Target, a YhcH/YjgK/YiaL family protein from Enterobacterales: LHTQPPDALRPEVHRQNVDVQFLVSGTELIGVAADSGDNVVHQELLAQRDILFYQDVADESWLTMQPGNFAVFFPQDVHRTACINQRPSEIRKVVVKIPLASFSA

Starting binder, a 122-residue nanobody: QVQLQESGGGLVQPGGSLTLSCAASGYITSYGLFGWFRQAPGKENEGVAAITVNRGIPTYADSVKGRFTISRDNAKDTVYLRMNSLKPEDTAIYYCASLQYIEEEDEIYPYWGQGTQVTVSS

Co-folded model of the target and the binder:
């Protein structure tokens, strides 16, 4: 997985899962914003894949990820992952989706 | 194998406060995070708060921001959820979770507590 310029990547959100990511190698920036409800939808795949892509989002804060770091994204946390930190980088990360429904079993 | 034990739940009036604790034991890596989830009667589960082991960075659900605080005692592998300004909507079973990256397996392993009941009513 290679990092890309932010404008080549879409912000995304999940409604049925908590997204937990661990960076194994490389470095990336992740843009994070609260889901305002005002963002223009680029692609909606909630029923198929539990993902909603926005065209863009306002007021992103930037999270710098180094190896050994975790990031957590709740359903209201819009995130744009795999953004270039200073220069393009190959990254490897492990991702776990925690289904909100399975916790009740 | 990680074991998690919650405590601190109970009955409290609206506007009150509680602090939940989660004691972790067993194998705990330096690459992990702890979190709190909750399930109210008749509702889906909700992530509440999480804190990373390495950096101690908290993340909160929008519904609890400004009212709840997650913290960790690095020396004792204990995580706390301080809940202020409690509302009836906060009534739920609260679960502690730990997600550990195990390098030898190249996997994130989740561990769950048994839950502690929090009831907010007059």
């Amino acid at each position: 997985l290679h990092t890309q310029p932010p404008d080549a990547l879409r912000p995304e959100v999940h409604r049925q899962n908590v997204d937990v990511q661990f960076l194994v190698s490389g470095t990336e920036l992740i843009g994070v914003a609260a889901d305002s409800g005002d963002n223009v939808v680029h692609q909606e795949l909630l029923a198929q894949r539990d993902i909603l892509f926005y065209q863009d989002v306002a007021d992103e804060s930037w999270l710098t990820m180094q190896p050994g770091n975790f990031a957590v994204f709740f359903p209201q946390d819009v995130h744009r992952t795999a953004c270039i930190n200073q220069r393009p980088s190959e990254i490897r990360k492990v991702v776990v989706k925690i289904p909100l429904a399975s916790f009740s079993a | 194998q990680v074991q998690l034990q919650e405590s601190g739940g109970g009955l409290v009036q609206p506007g009150g406060s509680l602090t939940l604790s989660c004691a972790a034991s067993g194998y705990i890596t330096s690459y992990g995070l702890f979190g709190w989830f909750r399930q109210a009667p008749g509702k889906e589960n909700e992530g509440v708060a999480a804190i990373t082991v390495n950096r101690g960075i908290p993340t909160y659900a929008d519904s609890v921001k400004g009212r709840f605080t997650i913290s960790r005692d690095n020396a004792k592998d204990t995580v706390y959820l301080r809940m202020n300004s409690l509302k009836p909507e906060d009534t739920a079973i609260y679960y502690c979770a730990s997600l550990q990256y195990i390098e030898e397996e190249d996997e994130i392993y989740p561990y769950w507590g048994q839950g502690t009941q929090v009831t907010v009513s007059s």

The target site is largely a hydrophobic surface of strands, including Val20, Phe22, Phe70, Val72, Val94, Val96 and Ile98. It also holds polar Thr64, Asn69 and Arg92, and loop residues such as Phe74 and Leu100. Numbering is sequential along each chain, and all edits are to the binder. Every structure and outcome here is computed, not measured.

## Step 1

The Tyr31→Asn, Tyr109→Lys variant should bind better than the starting design: agree or disagree?

Agree, it is predicted to, and it becomes the running best. In CDR1, Tyr31 lies against target Phe22 and Gly68, while the smaller Asn keeps only Phe22. Position 109 in CDR3 makes no lasting contact before or after, so the contacts leave the gain unexplained.

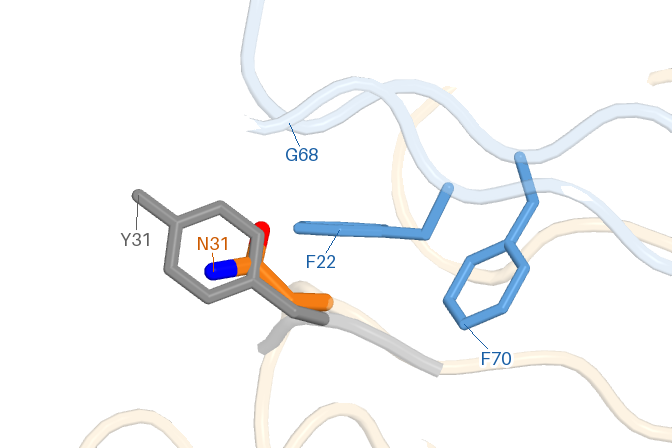
Tyr31→Asn, with the old side chain gray, the new one orange, and target Phe22, Gly68 and Phe70 blue. Only one of the repeated predictions is pictured each time, with dashes for its possible hydrogen bonds; the text counts only contacts that most of the models share.

## Step 2

Is it true that Gly32→Trp with Arg55→Gly changes predicted binding very little?

No, it deteriorates sharply, and the variant cannot be placed reliably. Arg55 in CDR2 hydrogen-bonds to target Asn69 and the Thr64 backbone, which glycine has no side chain to do. Gly32 only grazes target Phe70, and a bulky Trp may crowd CDR1.

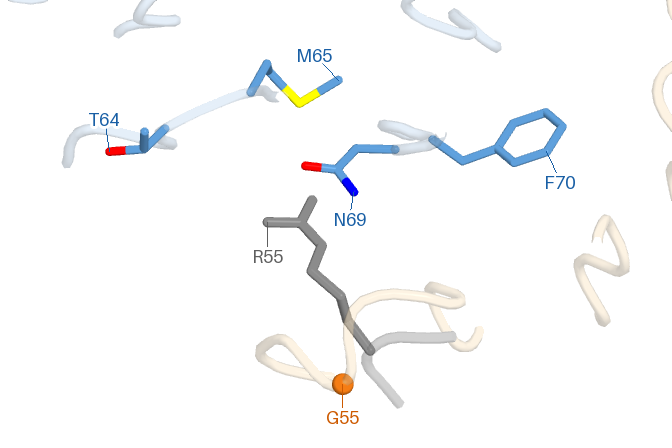
Arg55→Gly, overlaid on the earlier pose, with target Thr64, Met65, Asn69 and Phe70.

## Step 3

How would you describe the impact of Thr59→Ile with Leu99→Pro?

Strongly negative, by prediction, with no dependable pose. In the running best, Thr59 of CDR2 rests on target Phe74, and Leu99 of CDR3 on target Val20 and Ile98. Proline may distort the base of CDR3, though Ile59 could also be responsible.

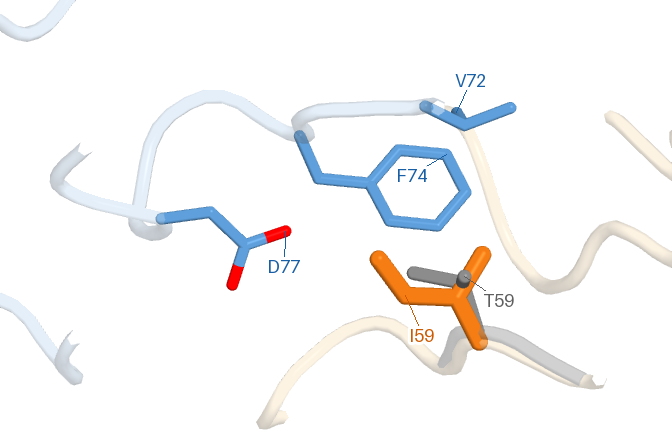
Thr59→Ile, overlaid on the earlier pose, with target Val72, Phe74 and Asp77.

## Step 4

Is Gly32→Ser with Thr52→Ser expected to enhance affinity, reduce it, or be neutral?

To enhance it, and both edits carry forward. Ser32 brushes target Phe70 as glycine does, and Ser52 in CDR2 packs against that ring as threonine does. Binder Arg55 even loses its hydrogen bond to target Asn69, so the contacts do not account for the improvement.

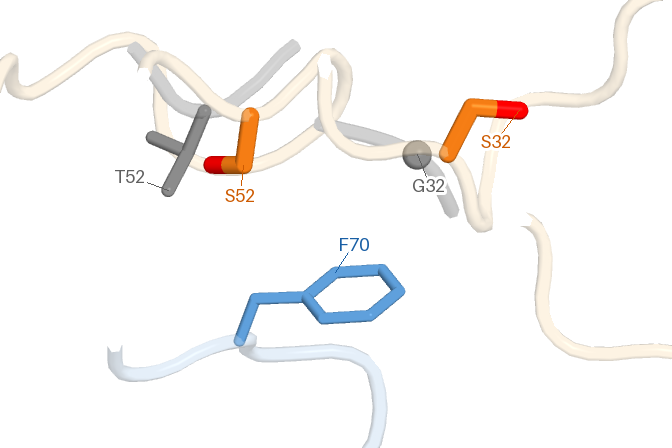
Thr52→Ser and Gly32→Ser beside target Phe70.

## Step 5

Is this binder improved by Leu99→Val with Ile108→Leu?

The prediction says so, making this the running best. In CDR3, Leu108 keeps isoleucine's contacts with target Phe22, Phe70, Val94 and Val96, and adds Val20 and Val95. Val99 holds target Val20 but gives up Ile98. Binder Leu33 now reaches target Val20, and binder Tyr101 reaches target Val94. Together, the edits seem to seat the binder more snugly on the hydrophobic strands.

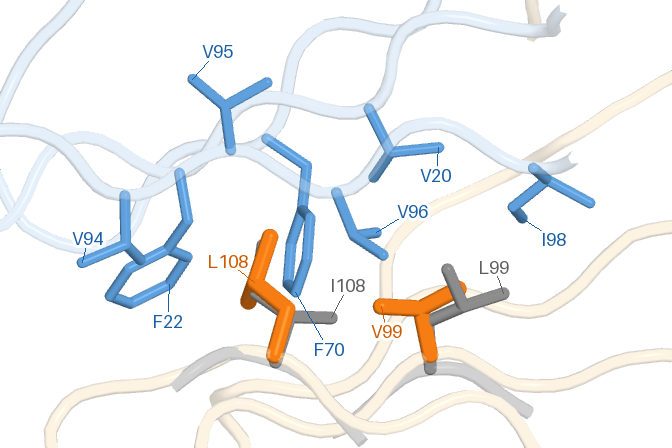
Ile108→Leu and Leu99→Val with target Val20, Phe22, Phe70, Val94, Val95, Val96 and Ile98.

## Step 6

The Arg55→Leu, Asp106→Ile variant should outdo the running best: agree or disagree?

Disagree, its modelled binding is worse. Arg55 in the running best again hydrogen-bonds to target Asn69 as well as the Thr64 backbone, whereas Leu only leans on Asn69. In CDR3, Ile106 trades a salt bridge with target Arg92 for a glancing touch on Val94. Binder Thr59 gains target Val72, but that apparently cannot replace the polar links.

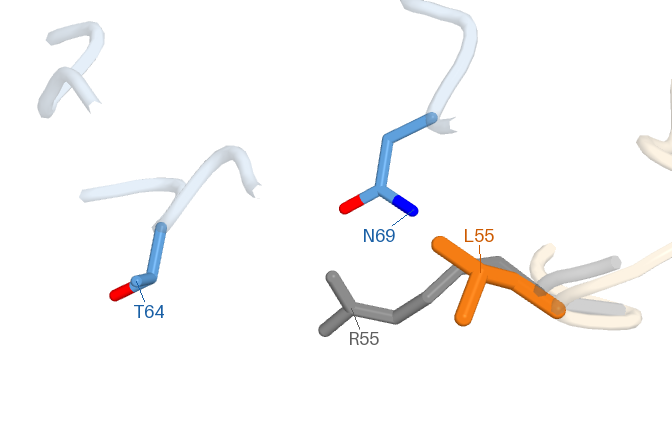
Arg55→Leu beside target Thr64 and Asn69.

## Step 7

True or false: Tyr101→Thr with Leu108→Arg barely alters predicted binding?

False, it falls steeply, and no convincing pose emerges. Tyr101 in CDR3 covers target Phe22, Val24 and Val94, a span threonine is probably too short for. Arginine would bring a charge into the hydrophobic patch that Leu108 occupies.

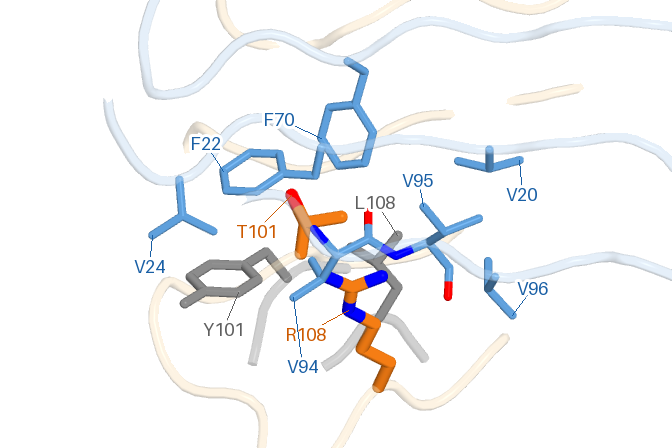
Leu108→Arg and Tyr101→Thr, overlaid on the earlier pose, with target Val20, Phe22, Val24, Phe70 and Val94 to Val96.

## Step 8

What impact would you expect from Asn31→Pro with Leu108→Thr?

The computed impact is heavily negative. Pro31 keeps target Phe22 and adds Gly68, but the smaller, more polar Thr108 retains only target Val94 from leucine's broad footprint. Binder Ser52 and Tyr101 also slip off target Phe70 and Val94, respectively. Lost central packing is the likelier cause.

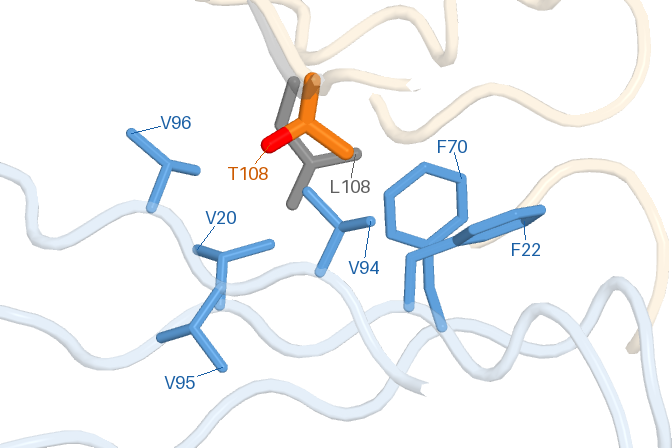
Leu108→Thr with target Val20, Phe22, Phe70 and Val94 to Val96.

## Step 9

Would you class Asn54→His with Tyr101→Val as affinity-enhancing, affinity-reducing or neutral?

Markedly affinity-reducing in the prediction. Asn54 in CDR2 hydrogen-bonds to the backbone of target Gly68, while histidine finds no stable partner. Val101 touches target Phe22 and Phe70 but loses Val24 and Val94, and binder Leu108 leaves Phe70. Both the lost bond and the missing ring may matter.

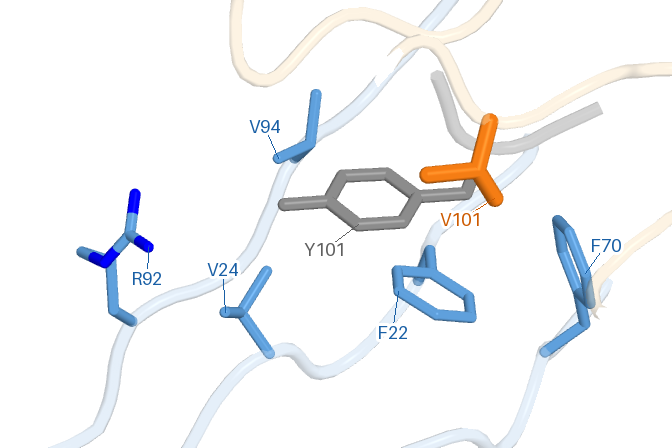
Tyr101→Val with target Phe22, Val24, Phe70, Arg92 and Val94.

## Step 10

Do Tyr101→Arg and Asp106→Thr improve the binder?

It appears not: predicted binding is far worse, and the pose is uncertain. Threonine cannot form Asp106's salt bridge with target Arg92. Arginine replaces a ring lying on target Phe22, Val24 and Val94 with a positive charge, which Arg92 might repel.

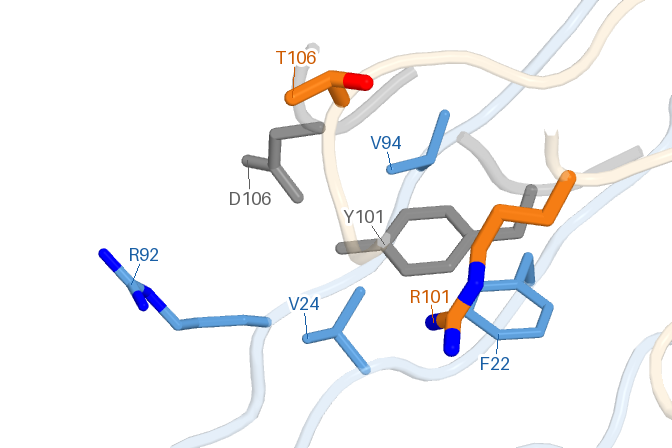
Tyr101→Arg and Asp106→Thr with target Phe22, Val24, Arg92 and Val94.

## Step 11

The Ser32→Asp, Val99→Ile variant should beat the running best: agree or disagree?

Disagree, it is expected to bind less well. Asp32 skims target Phe70 as serine does, but brings a charge near that ring. Ile99 swaps valine's packing on target Val20 for faint contacts with Val20, Phe70 and Val96, and binder Leu33 loses Val20 too. The extra carbon may disturb a close fit.

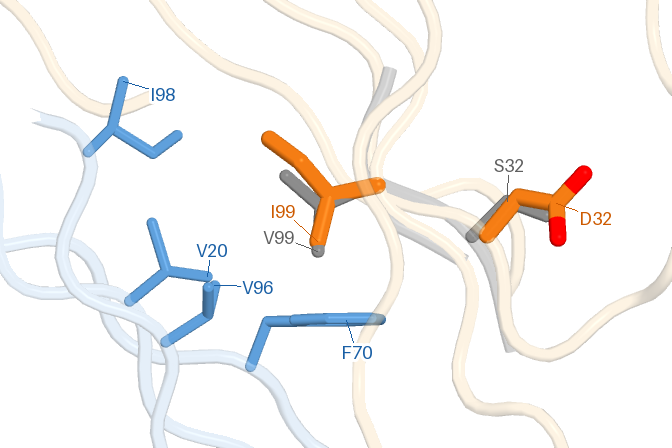
Val99→Ile and Ser32→Asp with target Val20, Phe70, Val96 and Ile98.

## Step 12

Is it true that Ser52→Thr with Leu108→Ile leaves predicted binding much the same?

No, restoring these starting residues weakens it greatly. Thr52 has only a light touch on target Phe70, where serine packs, and Ile108 drops target Val20 and Val95. Binder Leu33 and Val99 also lose target Val20, and binder Tyr101 loses Val94, suggesting that small shape changes spread across the interface.

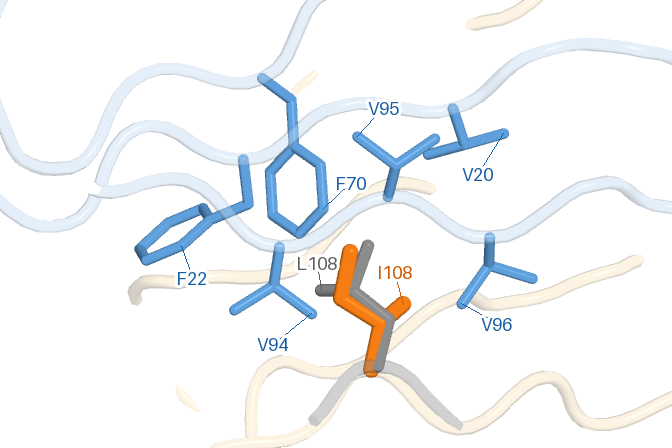
Leu108→Ile with target Val20, Phe22, Phe70 and Val94 to Val96.

## Step 13

How would you rate the impact of Asn31→Asp with Thr59→Leu?

Very negative, as modelled. Asp31 stays on target Phe22, now with a charge, and Leu59 adds target Val72 to Phe74. In the binder framework, Trp112 gains target Ser102, but Phe37 loses target Ile98 and Asn45 loses its backbone hydrogen bond to target Leu100. The larger residue at 59 may shift how the framework sits.

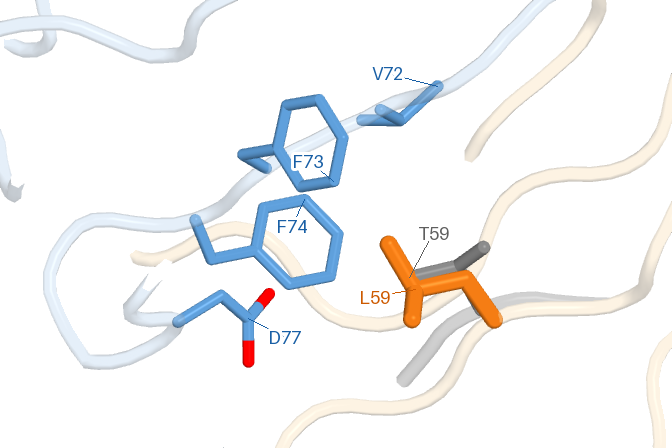
Thr59→Leu with target Val72, Phe73, Phe74 and Asp77.

## Step 14

Should Ser32→Trp with Thr59→Ile enhance affinity, reduce it, or be neutral?

It is predicted to reduce it severely. For all its size, Trp32 still only grazes target Phe70, and Ile59 keeps threonine's contact with target Phe74. Binder Phe37 moves from target Ile98 to Phe74, and binder Asn45 again loses its bond to target Leu100. New contacts from binder Ala97 and Pro110, to target Phe103 and Ile98 respectively, apparently do not compensate.

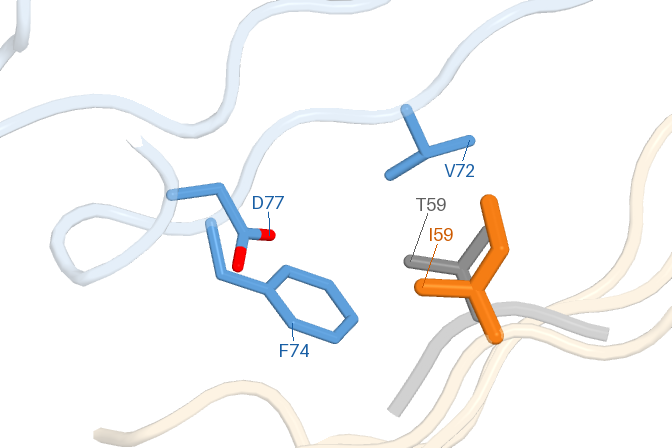
Thr59→Ile with target Val72, Phe74 and Asp77.

## Step 15

Is the binder improved by Tyr101→Phe with Leu108→Ile?

Apparently not, as computed binding is much weaker. Phe101, lacking the hydroxyl, keeps target Phe22 and Val24 but loses Val94. Ile108 this time reaches all of leucine's partners. The hydroxyl or leucine's branching may matter, but the contacts hardly explain so large a drop.

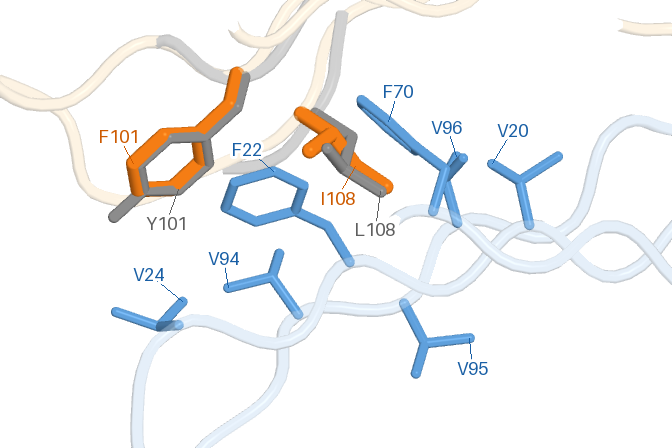
Leu108→Ile and Tyr101→Phe with target Val20, Phe22, Val24, Phe70 and Val94 to Val96.

## Step 16

The Ser32→Asn, Leu33→Val variant should bind better than the running best: agree or disagree?

Disagree, it is predicted to bind worse. Asn32, like serine, merely brushes target Phe70. Leu33 in CDR1 spans target Val20, Phe70 and Val72, while valine, probably too short, keeps only Phe70. The framework's links to target Ile98 through Phe37, and to the Leu100 backbone through Asn45, also lapse.

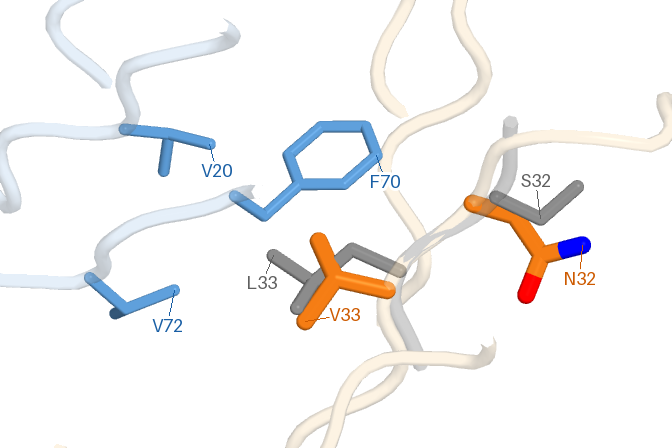
Leu33→Val and Ser32→Asn with target Val20, Phe70 and Val72.

## The best design

The overall best comes from step 5 and carries Tyr31→Asn, Gly32→Ser, Thr52→Ser, Leu99→Val, Ile108→Leu and Tyr109→Lys. It has a confidently modelled interface and is predicted to bind far better than the starting design.

Its sequence: QVQLQESGGGLVQPGGSLTLSCAASGYITSNSLFGWFRQAPGKENEGVAAISVNRGIPTYADSVKGRFTISRDNAKDTVYLRMNSLKPEDTAIYYCASVQYIEEEDELKPYWGQGTQVTVSS

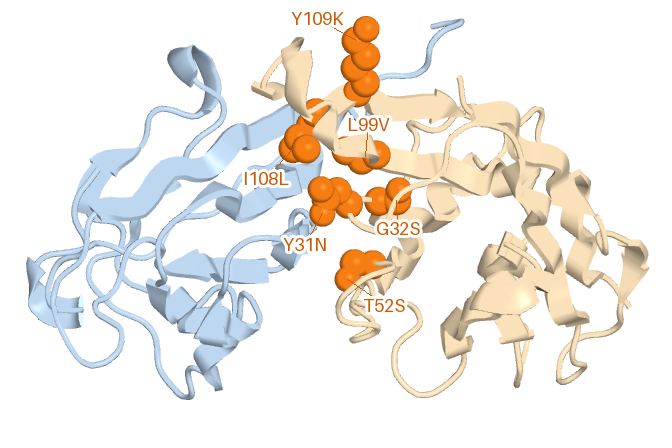
The final complex, with the target pale blue, the binder pale orange, and side chains that differ from the start as orange spheres.

## What this target wants

The predictions favor closely fitted hydrophobic side chains over the target's strands. Binder Leu108 sits centrally on target Val20, Phe22, Phe70 and Val94 to Val96, supported by binder Leu33, Val99 and the ring of Tyr101. Around them, the favored design has polar partners: binder Asp106 for target Arg92, binder Arg55 for target Thr64 and Asn69, and binder Asn54 for the target's Gly68 backbone. It keeps small residues at 32, 52 and 59, and its framework Phe37 and Asn45 hold target Ile98 and Leu100.

The predictions disfavor charged or smaller residues at binder positions 101 and 108, added bulk at 32 and 59, and hydrophobic replacements for the charged contacts. Even Phe101 and Ile108 fare poorly together. Because the edits all come in pairs, these preferences at single positions remain inferences.